Reading a minibinder interface on ribonuclease H

How can a small helical protein fit a surface where greasy side chains lie beside charges and polar backbone groups? Covering nonpolar atoms is usually favorable, but covering polar ones costs them their contact with water. That is the problem at this patch of strands, loops and helix on ribonuclease H from Oceaniferula marina. All structures and binding outcomes here are computed predictions, not measured results.

Target: MKQISIYTDGSSRGNPGPGGFGTLLVYNGHCKELSGGFAKTTNNRMEILAALKGIEALSEPCKITLYSDSKYLIDAMDKGWIHGWRKKGWSRGPNKPLKNADLWQRMSKAVQKHQISWQWVKGHAGHRENERCDALATAAADRKGNPPDPGFEA

Starting binder, 67 residues: MSKEEEFEKDLKKLKDLVKDVKKKRKNGESADQLEMILFMALAEFVKKHPGHPKTEKIKKKIEKFLR

The predicted pose of the binder on its target:
């Protein structure tokens, strides 16, 4: 099983507002960058999407170490809250649909073939990979003509 | 299989992957997963053939292609 490190960051100008994600995959000392921007989204949506884009890019089962400064993402995955959400039909309780359920459903499917270690990192603490992901996310958010985030309007 | 024969076999696999990515891009199809496969294959190629005189040039060429 191939071992891969994935670094992620999400950014937005306002919440909601223009936003972007940055993702860095590191394999055998080589780096591949992914990024994308959206005209109107949230910081939390971009944090989830940064992880999703890295994971979904892998066509075979991998052993993944994923780094994020998003407690929202890391707690959902590492503490297993996503399993409870799935059992409850992607809901937080009666008449309270789970925010970002579209991305969480995608995440639940994307992670099934991989072995993932979810690692929280303190944001902007001088880690080169996280700084690169922040730069990618910020640049993507600032691009003109970014498309809508289809799941945000719901 | 000799080291040079292994190098050429592995290089052919990289070239075939480059062709497949070019086809996806030309057809307007997503090449994301193929680009990741090529990225990982290149990393393995460099690790397997570090002393070959052509390895660094091949690495830089494919890295530029993947940008």

Every mutation is in the binder. Each variant is built on and compared with the template, the best design so far.

Q: Q33, in the binder's second helix, hydrogen-bonds to the backbone of target E56. What does Q33M do?

A: The variant ranks lower. Methionine lies against target S59 but cannot make that hydrogen bond, and its new packing apparently does not compensate.

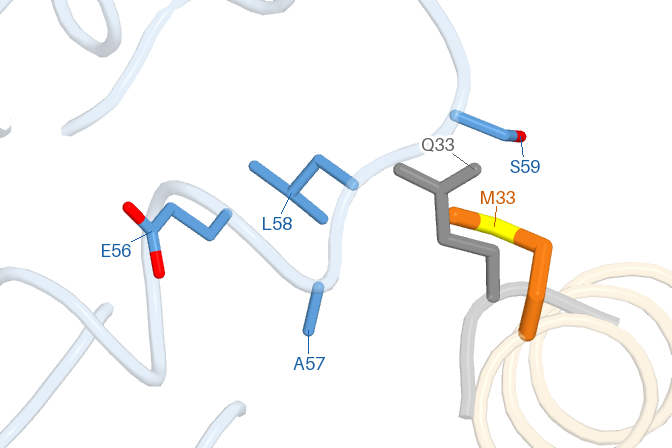
Q33M near target E56 and S59, with the old side chain gray, the new one orange and target residues blue. Here and below, any dashes link polar atoms that lie close in one sampled model; only those that persist from model to model count as bonds in the text.

Q: In the same helix, M40 rests on target K2, I4 and Y27. How does M40I fare?

A: The rank hardly moves, so the template stays. Isoleucine keeps K2 and Y27 and loses I4, suggesting that this last contact is dispensable.

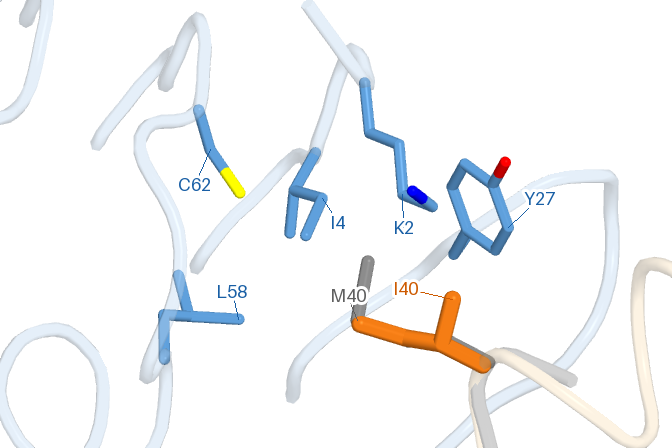
M40I among target K2, I4 and Y27.

Q: Binder E44 forms a salt bridge with target K2, and both hydrogen-bonds to and leans on Y27. What follows from E44Y?

A: The modelled interface deteriorates sharply, and no reliable binding arrangement emerges. Tyrosine is bulky and uncharged, so crowding or the loss of lysine's partner could be responsible.

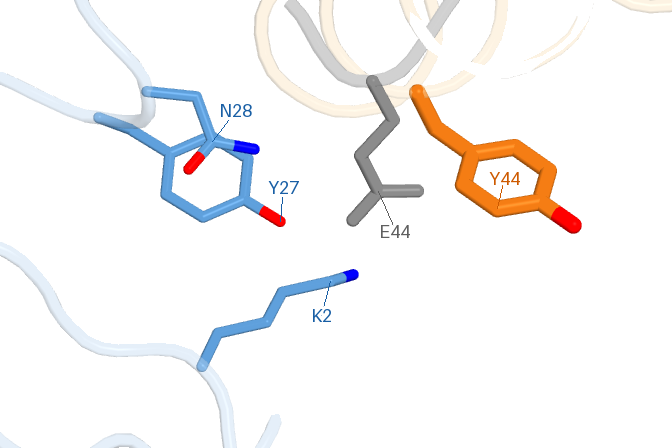
E44Y beside target K2, Y27 and N28.

Q: Binder I37 only grazes target S59, while E44 engages K2 and Y27. What about I37K/E44D?

A: This variant ranks higher and becomes the template. K37 still just brushes S59. D44 preserves the glutamate's contacts and adds a hydrogen bond to target N28. The shorter acid may sit well here, but the two mutations cannot be credited separately.

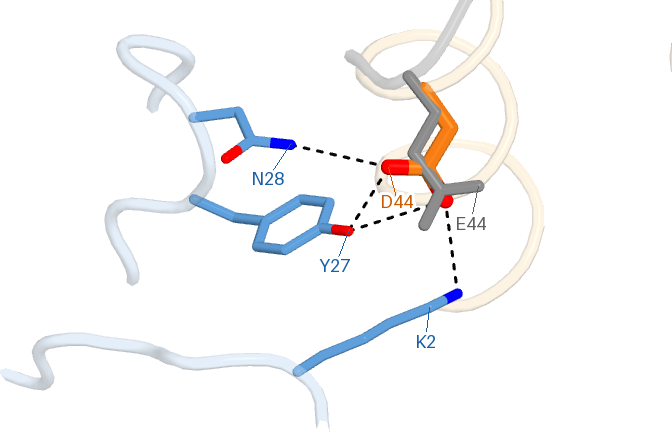
E44D with target K2, Y27 and N28.

Q: Binder Q33 bonds to the target's E56 backbone and touches A57, and M36 lies on L25, K32 and A57. How does Q33N/M36L compare?

A: It ranks lower. N33 bonds to the backbone of both E56 and A57, and L36 adds target L58 to methionine's partners. These added contacts leave the decline unexplained, and either mutation could be responsible.

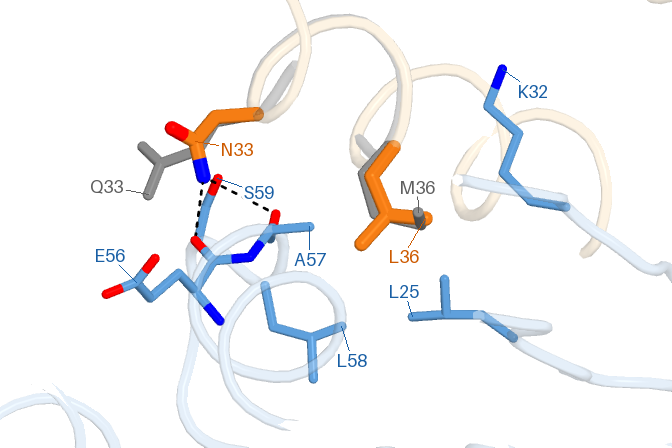
Q33N/M36L near target L25, K32, E56, A57 and L58.

Q: In the current template, binder M40 contacts target K2, I4, Y27 and L58. What is the effect of M40L?

A: The modelled interface improves, and L40 is carried forward. Leucine keeps K2, I4 and Y27, while binder M36 takes over L58. Leucine may fit with less loss of flexibility than methionine, and since isoleucine brought no gain, the position of the branch seems to matter.

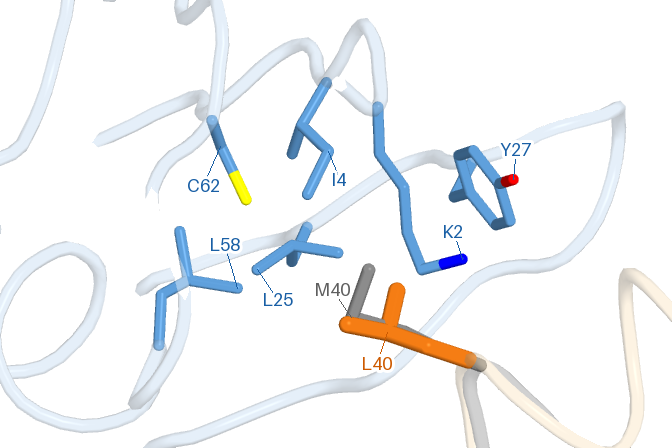
M40L among target K2, I4, Y27 and L58.

Q: Binder M36 now spans target L25, K32, A57 and L58. Where does M36V rank?

A: Higher, making it the new template. Valine touches only A57. Elsewhere, binder D32 gains target L34 and binder F39 gains Y27, though L40 loses I4. A smaller side chain may let its neighbors settle closer to the target.

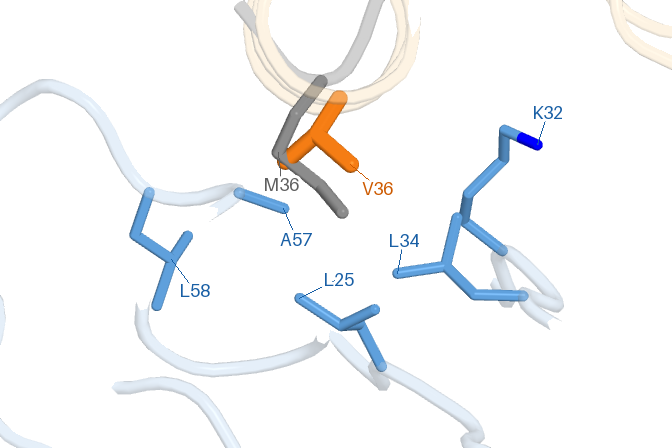
M36V near target L25, K32, L34, A57 and L58.

Q: E63, in the binder's third helix, has only a glancing contact with target H30. What does E63L do?

A: The rank is essentially unchanged, and E63 stays. Leucine finds no lasting partner, although binder L66 now meets target K32. Position 63 is probably too peripheral to count for much.

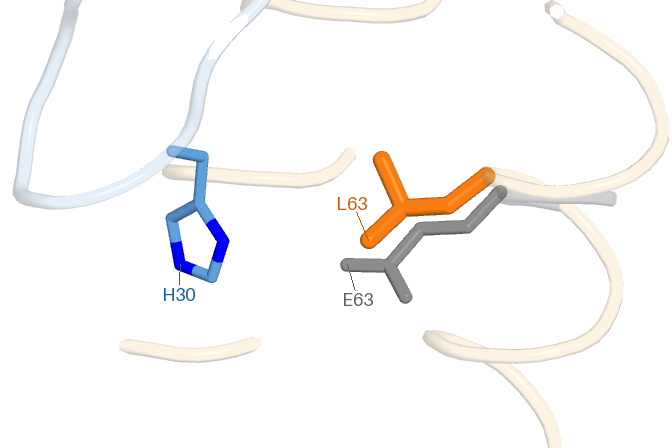
E63L and target H30.

Q: Binder F39 covers target L25, Y27, H30, C31 and K32, while L40 rests on K2 and Y27. How does F39Y/L40N fare?

A: It ranks far lower, with no dependable placement on the target. Both mutations bring polar groups into the middle of the interface, where shedding water is probably costly. This pair alone cannot apportion the effect.

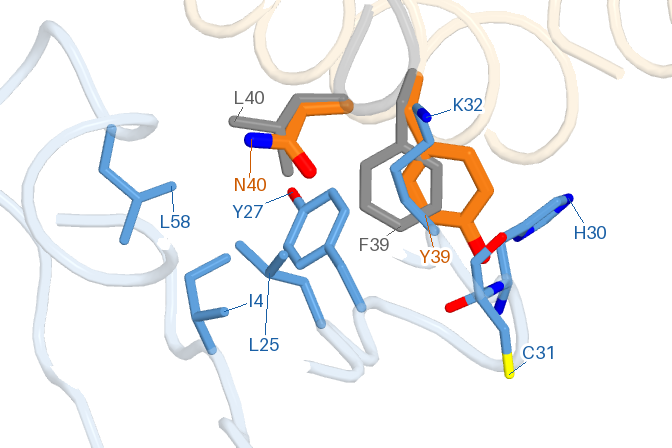
F39Y/L40N laid onto the template's pose, near target L25, Y27, H30, C31 and K32.

Q: Binder D32 touches target L34, and A43 sits against Y27 and H30. What happens with D32E/A43D?

A: The modelled interface deteriorates greatly. E32 adds a salt bridge to target K53, and D43 hydrogen-bonds to N28 and H30, but binder F39 loses L25 and D44 no longer leans on Y27. An acid in alanine's small space may disturb its neighbors, although D32E could contribute.

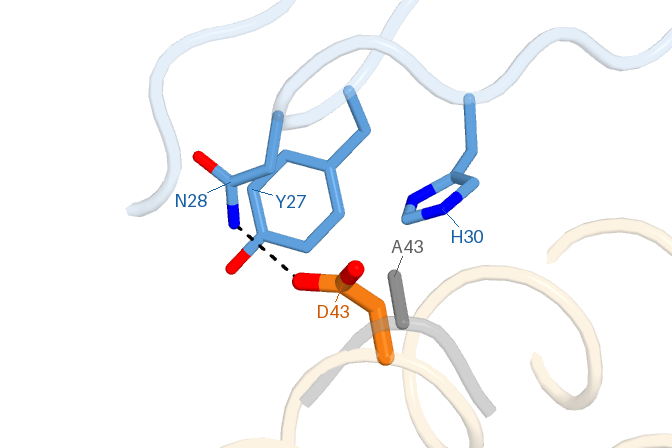
A43D beside target Y27, N28 and H30.

Q: Binder Q33 engages target E56 and A57, and A43 meets Y27 and H30. What does Q33W/A43L bring?

A: A much lower rank. W33 touches A57 without the hydrogen bond. L43 keeps alanine's partners, but binder F39 loses L25 and Y27. The added bulk at either position may prop the helix away from the strands.

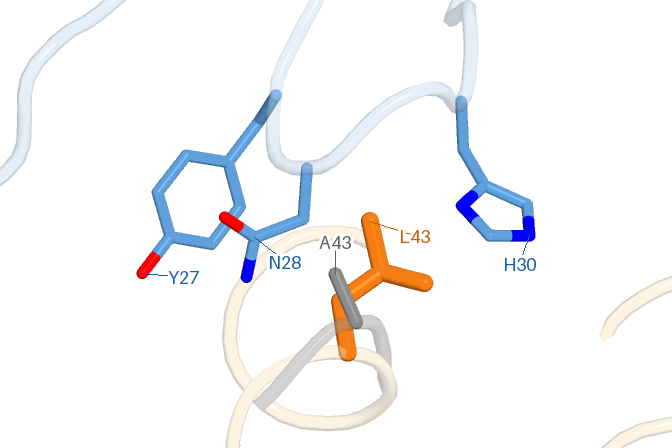
A43L against target Y27 and H30.

Q: Binder D44 pairs with target K2 and bonds to Y27, while E63 skims H30. How does D44E/E63Q compare?

A: The two designs rank about level, so the template stands. E44 keeps the Y27 hydrogen bond and touches K2 without a salt bridge, Q63 still skims H30, and binder F39 gains target V26. Either acid seems acceptable at 44, which cautions against crediting aspartate alone for the earlier gain.

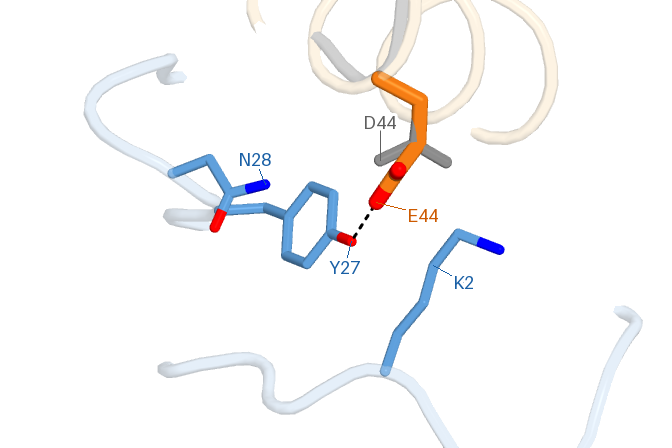
D44E with target K2, Y27 and N28.

Q: Binder Q33 still bonds to the backbone of target E56 and touches A57. What about Q33Y?

A: The modelled interface holds steady, and glutamine is retained. The ring lies on A57 and S59, while binder V36 gains target L34 and L40 regains I4. This packing may offset the lost hydrogen bond, as methionine's apparently did not.

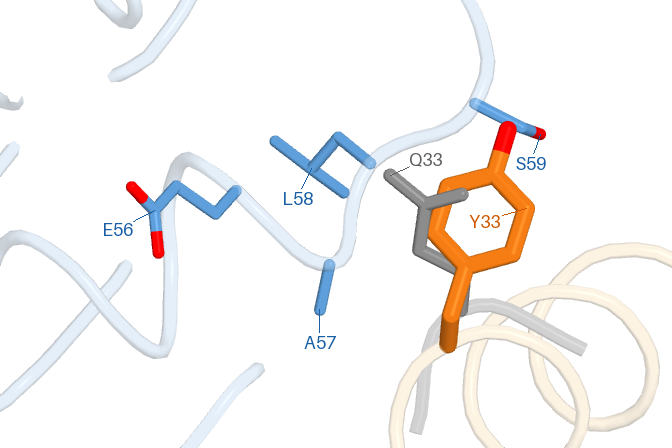
Q33Y near target E56, A57 and S59.

Q: Binder K37 brushes target S59, and A43 nestles against Y27 and H30. Where does K37M/A43G rank?

A: Far lower. M37 settles on S59, but G43 scarcely reaches Y27, N28 or H30. Binder F39 picks up target V26, and binder K59 and E63 engage H30. Glycine removes a packing methyl group and tends to weaken helices, a plausible cause, though K37M is not tested alone.

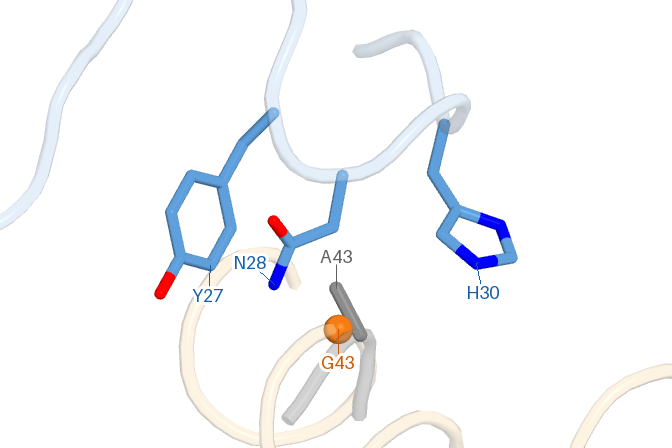
A43G near target Y27, N28 and H30.

Q: Binder V46 rests on target H30. What does V46H change?

A: Little in rank, so valine remains. Histidine keeps the contact and adds a hydrogen bond to H30. At the interface's edge, such a bond may merely replace one to water.

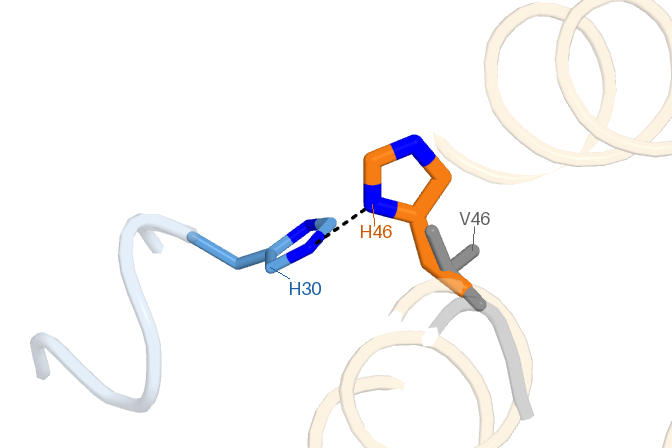
V46H beside target H30.

Q: Binder F39 lies across target L25, Y27, H30, C31 and K32. What is the result of F39Y by itself?

A: The modelled interface deteriorates markedly. Tyrosine hydrogen-bonds to the backbone of L25, Y27, H30 and C31 but no longer packs against L25, and binder K59 gains H30. Those bonds apparently do not repay the cost of burying a hydroxyl and accommodating its bulk. This mutation could account for much of the F39Y/L40N decline.

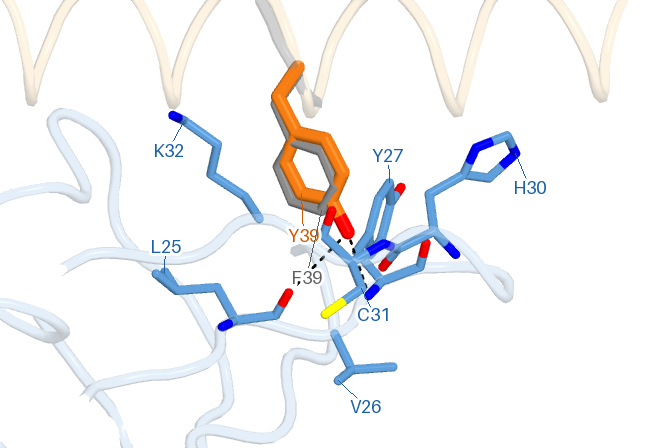
F39Y among target L25, Y27, H30, C31 and K32.

Q: Binder Q33 engages target E56 and A57, and V36 touches A57. How does Q33I/V36M fare?

A: The variant ranks lower. I33 makes only faint contact. M36 again reaches target L25, K32 and L58, while binder D32 loses L34 and F39 loses Y27. This undoes the contacts gained with valine, consistent with crowding at 36, though Q33I may also contribute.

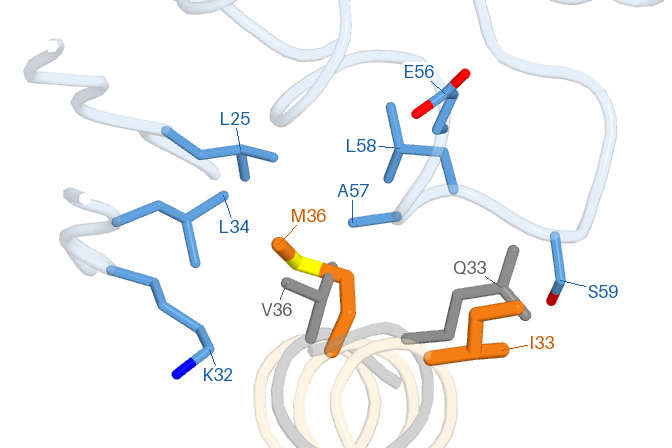
Q33I/V36M near target L25, K32, E56, A57 and L58.

The best design carries M36V/I37K/M40L/E44D. It ranks far higher than the start, and its interface is predicted with confidence.

Final binder: MSKEEEFEKDLKKLKDLVKDVKKKRKNGESADQLEVKLFLALADFVKKHPGHPKTEKIKKKIEKFLR

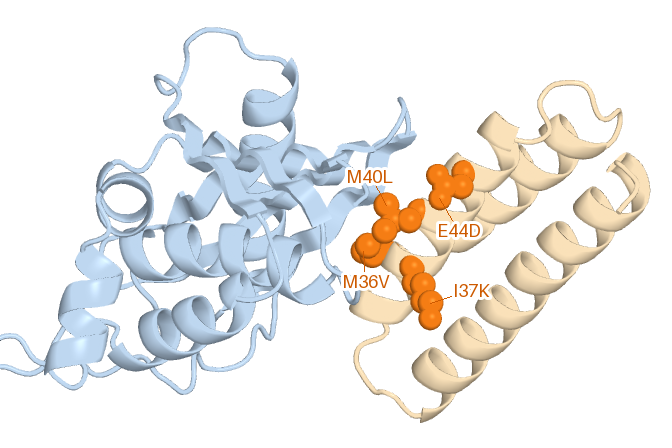
The final complex, with the target pale blue, the binder pale orange and the changed side chains as orange spheres.

The predictions favor a binder whose second helix lies closely along the target's strands. At its center they favor phenylalanine at 39, spread over target L25, Y27 and H30 through K32, with compact nonpolar neighbors: valine at 36 against A57, leucine at 40 against K2 and Y27, and alanine at 43 against Y27 and H30. The case for alanine rests on paired mutations, but all three variants replacing it rank far lower.

Around that center, the models favor an acid at 44 facing target K2 and Y27. Binder E35 keeps its salt bridge to target K32, though it is never varied. Position 33 suits glutamine bonded to the E56 backbone, or tyrosine with broader packing, while 46 and 63 tolerate the changes tried. The predictions argue against a hydroxyl on the ring at 39, tyrosine at 44, a long side chain at 36 and probably any departure from alanine's size at 43. Extra hydrogen bonds or contacts are no assurance of better predicted binding, particularly when they disturb the central packing.